Side-chain recognition between a nanobody and a MarR family protein

The nanobody covered a mostly helical surface on its target, a MarR family protein from Alphaproteobacteria. That surface included a patch of isoleucine, leucine and phenylalanine, a run of acidic side chains, and scattered arginines and serines.

Target sequence: MQKKALDGYISYALATAHRSVDMSIKARLKKHGVQLEAWRIMECLNAENHLTMGALAKAVLINPPTLSKLVDRMVSDGLVHRLIAVSDHRQINLLLTDLGRHRMLKIRKDVEDQDEVLIGKLDGREQSVLIDLLFKLSN

Starting nanobody sequence: QLQLVESGGGLVQAGGSMRLSCAASRNIYSFFLGWHRQAPGKQRELVAKIYKKITDYADSVKGRFTISRDNTKNTVYLQMNSLKVEDTAVYYCAAVSFAVHADYWGQGTQVTVSS

Computed backbone of the complex, before any changes:
């Protein structure tokens, strides 16, 4: 059997694991008609009072132009409101609507269920170590 | 910005129990949460951590300490049973977020276990 040239790289191993997890989460979200990043935006807005565009883009793992377009769609869909009159055009003030919050909480239940399936492949010690290692590699 | 305030510490006899609380200034749902302790002259050490339903403990406290959280109250707890003199330390609440790449610490609460 032909061995793939990329098998010896940790960066490639992480990319394949991420892709596999990403596909599983996206499959769950498809029935809600919501992009993964849109749900992440809603979770961030539920957790934070104020965020800059840059901070939100980092938190949801997309670049600022892509974030801006996605936020516009979410405003059009009634999931978020833009606040009036910001002093810095790069600073955003967004609020989750009642519809947005309800959608976010419903989707959260499915995301949590999928996370438990994924983590269930690991025992409790492996779960704890994995989280520590992911944080270490991310910082 | 997240602020953490510990409470519930004090003096307790060996074999006793105590519950520490850590009140957060906002929603803690997405944070990795934990308790650390620092005895005099020693380095701060992890005691317990929790993320969603996943918990882990230092070997020295397994079976005696329980970490839990109440997201509706934005509070993290450490239930400490069968306390030993060696558990004497300042206990700190900590929160870590992947999303903002930051960690937050409380000012600590003293736990003193007397024999």
């Amino acid at each position: 059997m032909q061995k793939k040239a990329l098998d010896g790289y940790i960066s490639y191993a992480l990319a394949t694991a991420h892709r596999s997890v990403d596909m599983s989460i996206k499959a769950r979200l498809k029935k809600h008609g919501v992009q993964l990043e849109a749900w992440r935006i809603m979770e961030c807005l539920n957790a934070e009072n104020h965020l800059t565009m840059g901070a939100l883009a980092k938190a949801v793992l997309i670049n600022p132009p892509t974030l801006s377009k996605l936020v516009d769609r979410m405003v059009s869909d009634g999931l978020v409101h833009r606040l009036i009159a910001v002093s810095d055009h790069r600073q955003i003030n967004l609020l989750l609507t009642d519809l947005g919050r309800h959608r976010m909480l419903k989707i959260r239940k499915d995301v949590e269920d999928q996370d438990e399936v994924l983590i269930g492949k690991l025992d409790g010690r492996e779960q704890s170590v994995l989280i520590d290692l992911l944080f270490k590699l991310s910082n | 910005q997240l602020q953490l305030v510990e409470s519930g510490g004090g003096l307790v006899q060996a074999g006793g129990s105590m519950r520490l609380s850590c009140a957060a200034s906002r929603n803690i749902y997405s944070f990795f949460l934990g308790w650390h302790r620092q005895a005099p002259g020693k380095q701060r050490e992890l005691v317990a951590k929790i993320y969603k339903k996943i918990t882990d403990y230092a070997d020295s406290v397994k079976g005696r300490f329980t970490i839990s959280r109440d997201n509706t109250k934005n509070t993290v707890y450490l239930q400490m049973n069968s306390l030993k003199v060696e558990d004497t330390a300042v206990y700190y609440c900590a929160a870590v977020s992947f999303a903002v790449h930051a960690d937050y610490w409380g000012q600590g609460t003293q736990v003193t276990v007397s024999s």

The structures and all effects on binding were computed, and none was measured. Residues are numbered sequentially along each chain, without an antibody numbering scheme. Each mutant was made from and compared with the current lead, initially the starting nanobody, and every swap was in the binder.

(1) K49->Q/F98->T. In CDR2, K49 formed a salt bridge with target D132 and a hydrogen bond to S128, while F98 in CDR3 lay against target L134, F135 and S138. The mutant was predicted to bind far more weakly. It could not be placed reliably on the target. Loss of the ring's hydrophobic contact was a plausible cause, although the two swaps were not separated.

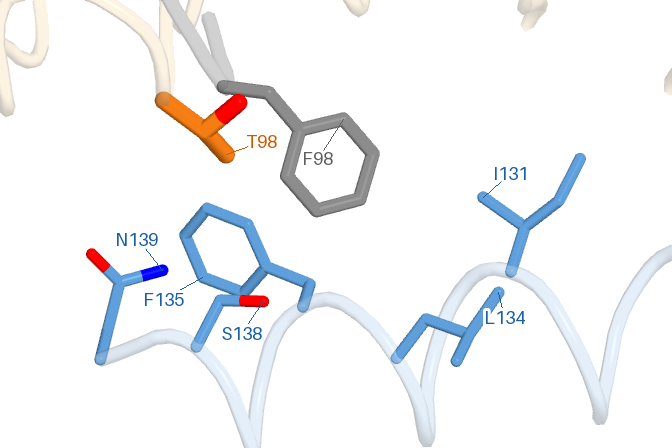
Binder swap F98->T beside target L134, F135 and S138, with the old side chain gray, the new one orange and target residues blue. The close-ups each come from a single predicted structure, whose polar contacts are dashed; a bond that most other predictions lack is treated as absent in the text.

(2) Y29->H/K52->R. Y29 in CDR1 touched target R108 and E112 and hydrogen-bonded to the latter, whereas K52 in CDR2 had no consistent partner. The pair was computed to be favorable, and this mutant became the current lead. H29 kept the R108 contact and the hydrogen bond. R52 rested on target E112 and formed a salt bridge with D115, which also gained a hydrogen bond from binder Y51. Arginine's broad charged group may have engaged the acidic run better than lysine's.

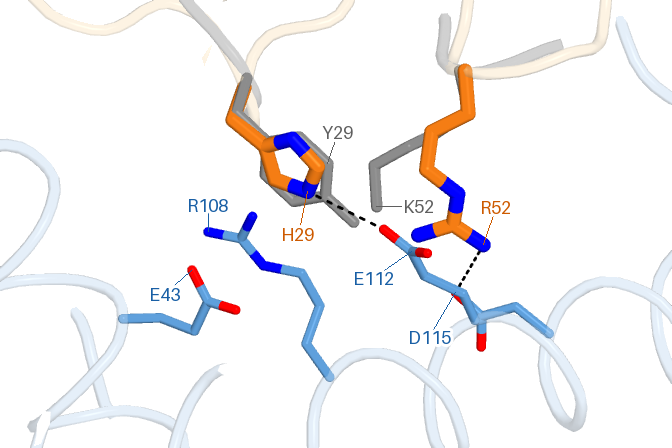
Binder swaps Y29->H/K52->R with target R108, E112 and D115.

(3) F98->W. The phenyl ring covered target L134 and F135. Predicted binding was essentially unchanged, and the current lead stood. Tryptophan covered the same pair, suggesting room for a larger ring but no benefit from it. Binder H101 gained a hydrogen bond, while K49 and Y51 lost theirs.

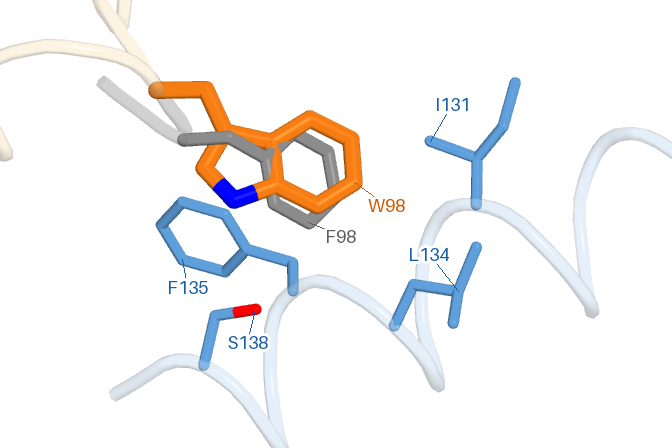
Binder swap F98->W near target I131, L134 and F135.

(4) R26->K. This CDR1 arginine formed a salt bridge with target E48. The swap was computed to be neutral and was not kept. Lysine made the same bridge, so either positive side chain apparently sufficed.

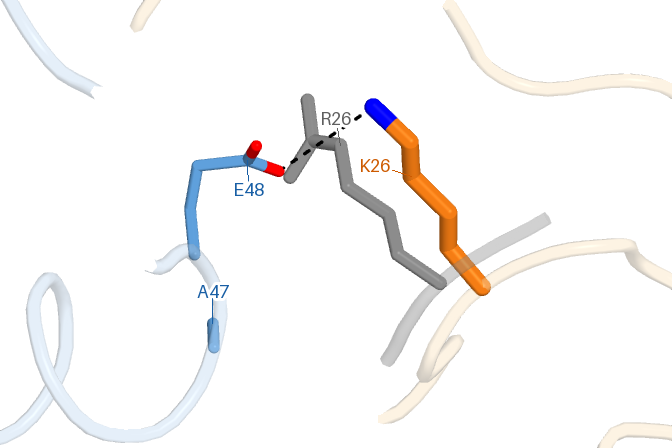
Binder swap R26->K with target A47 and E48.

(5) F32->Y/A99->M. F32 in CDR1 touched target I131, and A99 in CDR3 touched target A59. The mutant was predicted to bind about as tightly as the current lead and was set aside. Y32 still met I131, and M99 extended to target C44, but binder Y51 lost its hydrogen bond to target D115. Small gains and losses may have canceled.

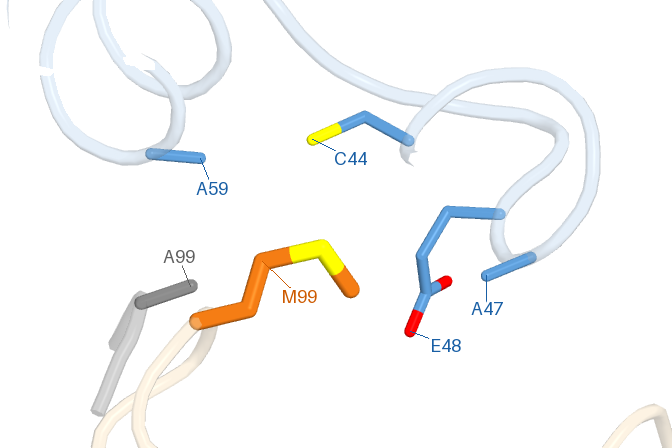
Binder swap A99->M among target C44, E48 and A59.

(6) F32->D/D56->Q. F32 rested on target I131, while D56 in CDR2 formed a salt bridge with target R125 and a hydrogen bond to S128. These swaps were computed to be unfavorable. No dependable model of the complex emerged. A carboxylate beside isoleucine would be costly to strip of water, though the glutamine could also have contributed.

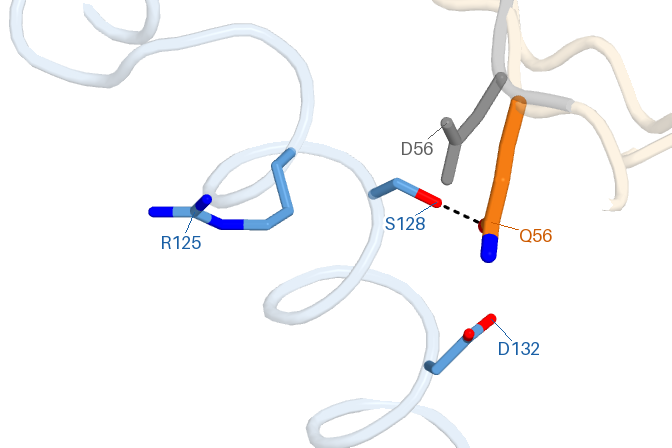
Binder swap D56->Q near target R125, S128 and D132.

(7) Y51->R/A99->M. Y51 in CDR2 hydrogen-bonded to target D115 and leaned on I131, and A99 contacted target A59. Tighter binding was predicted, and both swaps were carried forward. R51 formed a salt bridge with D115, and M99 spread across target C44, E48 and A59. Binder R52 also bridged to target E116, and binder F98 reached target I131. Methionine had brought no net gain in mutant 5, which pointed to the added positive charge without isolating it.

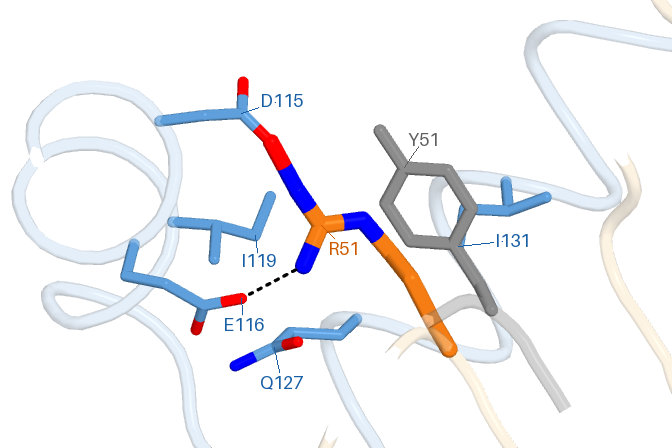
Binder swap Y51->R with target D115, E116 and I131.

(8) H29->N/F98->A. H29 hydrogen-bonded to target R108 and E112, and F98 covered target I131, L134 and F135. The combination was computed to be strongly unfavorable and gave no trustworthy bound arrangement. Alanine's methyl group probably could not fill the space left by the ring, consistent with mutant 1, although asparagine's share was unknown.

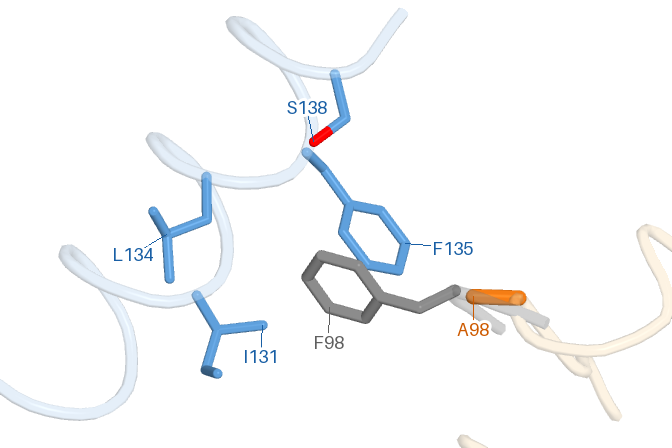
Binder swap F98->A beside target I131, L134 and F135.

(9) M99->I/H101->L. In CDR3, M99 touched target C44, E48 and A59, and H101 lay along target F135, S138 and N139. Predicted binding hardly moved, and neither swap was retained. I99 kept only C44, and L101 only S138. The lost contacts apparently contributed little.

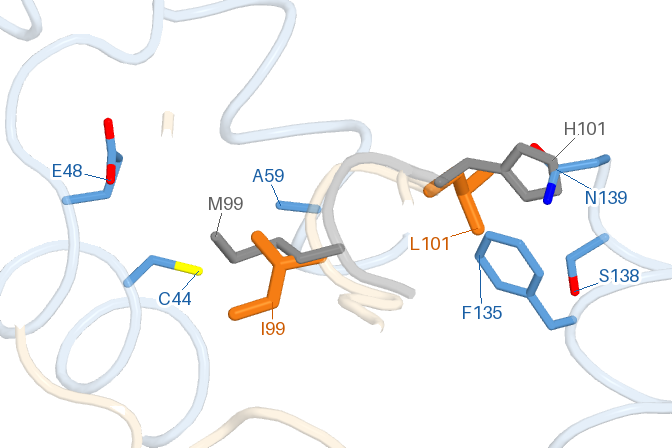
Binder swaps M99->I/H101->L with target C44, A59, S138 and N139.

(10) D56->Q/S97->E. D56 sat against target G124, R125 and S128, while S97 in CDR3 only grazed target F135. This mutant was predicted to bind much more weakly, and its placement was uncertain. Glutamate may have been poorly tolerated beside the hydrophobic patch, but D56->Q had also appeared in unfavorable mutant 6, so either swap could have been responsible.

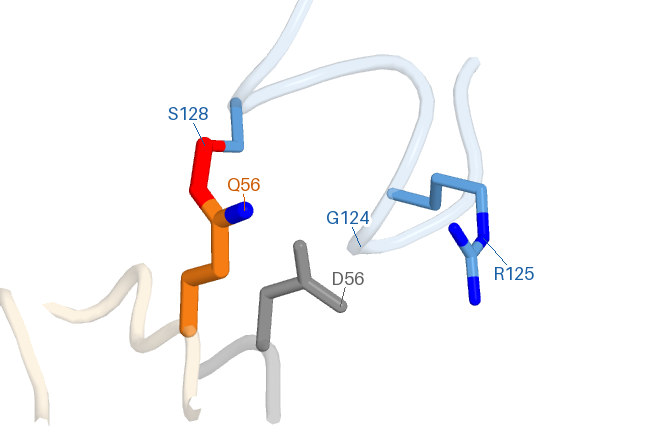
Binder swap D56->Q beside target G124, R125 and S128.

(11) K49->H/D56->Y. K49 and D56 formed salt bridges with target D132 and R125, respectively, and both hydrogen-bonded to target S128. Weaker binding was predicted. H49 kept its hydrogen bond and Y56 made one to R125, but both bridges disappeared. So did the bridge from binder framework residue D59 to R125 and the hydrogen bond from binder H29 to target E112. The bulkier rings may have shifted the wider interface.

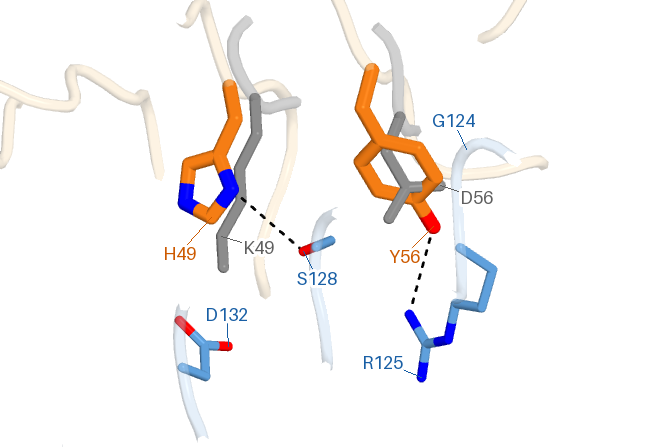
Binder swaps K49->H/D56->Y with target R125, S128 and D132.

(12) I54->T. This CDR2 isoleucine contacted target Q127. The swap was computed to be favorable and entered the current lead. Threonine preserved the contact and added a hydrogen bond to Q127, while binder R51 settled against target I119. A small hydroxyl-bearing side chain likely suited the glutamine amide better than a pure hydrocarbon did.

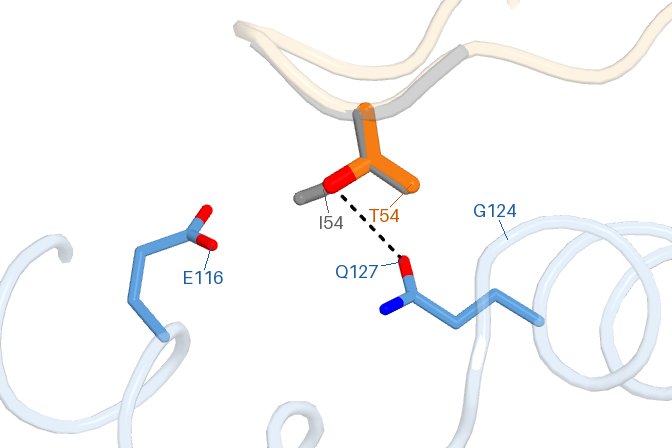
Binder swap I54->T near target E116, G124 and Q127.

(13) D56->T/V96->L. D56 touched target G124 and S128 and bridged to R125, and V96 in CDR3 touched target F135. The mutant was predicted to bind more tightly and became the current lead. T56 gave up the salt bridge but hydrogen-bonded to the G124 backbone and stayed against S128. L96 remained on F135, while binder R51 left target I119. A compact polar fit at 56, fuller hydrophobic packing at 96, or both could explain the gain.

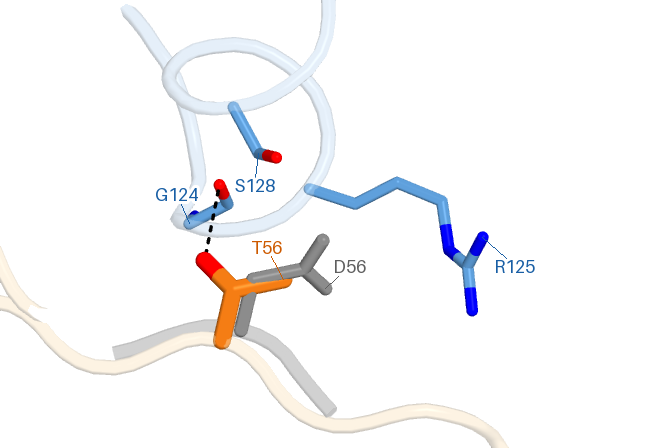
Binder swap D56->T with target G124, R125 and S128.

(14) L96->M/F98->E. Both original residues contacted target F135, and F98 also met I131 and L134. The computed effect was strongly unfavorable, with no reliable bound structure. Methionine was a conservative replacement, so the likelier cause was a charge put where the ring had covered nonpolar surface.

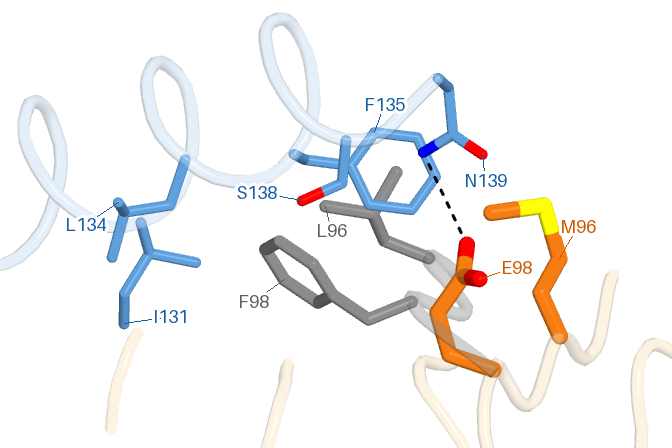
Binder swaps L96->M/F98->E near target I131, L134 and F135.

(15) H29->Y/K49->N. H29 touched target R108 and hydrogen-bonded to E112, while K49 engaged target S128 and D132. No appreciable change in binding was predicted, and the current lead stayed. Y29 reproduced histidine's contacts, and N49 kept the S128 hydrogen bond without the D132 bridge. That bridge therefore seemed dispensable, and the gain in mutant 2 more likely came from R52.

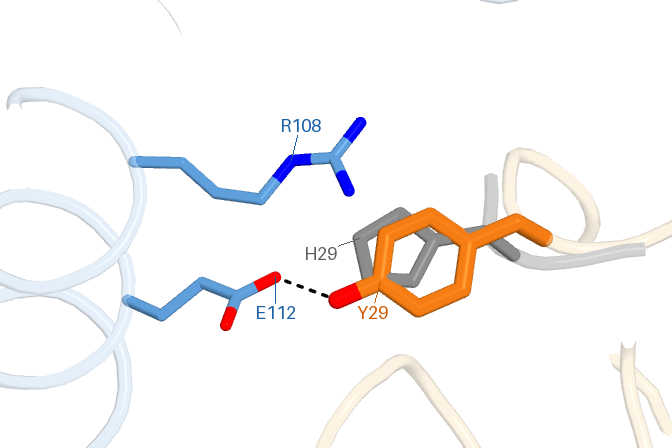
Binder swap H29->Y beside target R108 and E112.

(16) R51->K/L96->A. R51 formed salt bridges with target D115 and E116, and L96 rested on target F135. Far weaker binding was predicted. K51 found no lasting partner, although A96 still touched F135, and binder T56 and H101 lost some contacts. Lysine may have lacked arginine's reach and hydrogen-bonding geometry, while alanine offered less nonpolar surface.

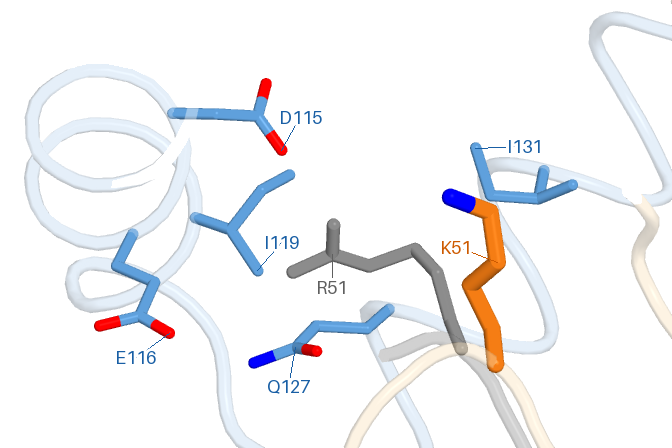
Binder swap R51->K with target D115, E116 and I119.

(17) F32->T/R51->G. F32 lay against target I131, and R51 paired with target D115 and E116. Together the swaps were computed to be highly unfavorable. T32 only brushed I131, G51 made no stable contact, and binder T56 and H101 again lost contacts. Removing both hydrophobic cover and charge pairing probably loosened the interface.

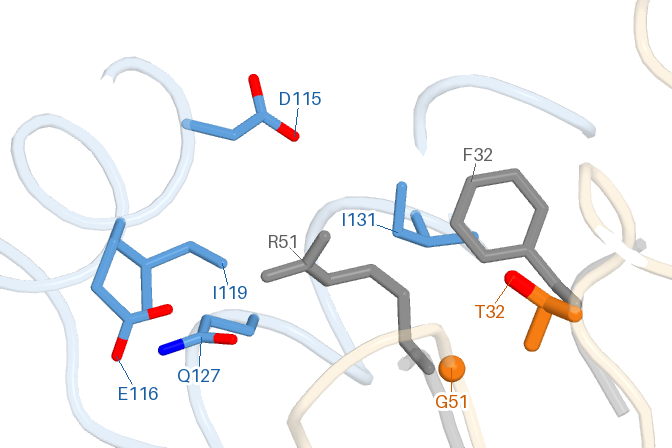
Binder swaps F32->T/R51->G near target D115, E116 and I131.

The best design overall was mutant 13, which carried Y29->H/Y51->R/K52->R/I54->T/D56->T/V96->L/A99->M. It was predicted to bind far more tightly than the starting nanobody, and its interface was modeled with moderate confidence.

Final nanobody sequence: QLQLVESGGGLVQAGGSMRLSCAASRNIHSFFLGWHRQAPGKQRELVAKIRRKTTTYADSVKGRFTISRDNTKNTVYLQMNSLKVEDTAVYYCAALSFMVHADYWGQGTQVTVSS

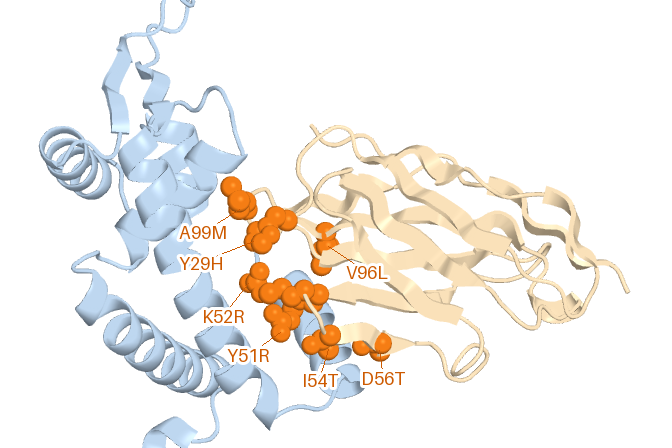
The final complex, with the target pale blue, the binder pale orange and side chains that differ from the start as orange spheres.

Against this target, the predictions favored covering the hydrophobic patch while pairing with the acidic run. Target I131, L134 and F135 were best served by aromatic rings at binder positions 32 and 98, with leucine at 96. Target E112, D115 and E116 were best matched by arginines at binder positions 51 and 52. Threonines at 54 and 56 supplied hydrogen bonds to target Q127 and the G124 backbone.

The predictions allowed more freedom elsewhere in the binder: arginine or lysine at 26, histidine or tyrosine at 29, lysine or asparagine at 49, methionine or isoleucine at 99, and histidine or leucine at 101. They disfavored mutants with small or acidic residues at 32 or 98, lysine or glycine at 51, glutamine or tyrosine at 56, alanine at 96, or glutamate at 97. All of those warnings came from paired swaps, and the most consistent was against losing the ring at 98.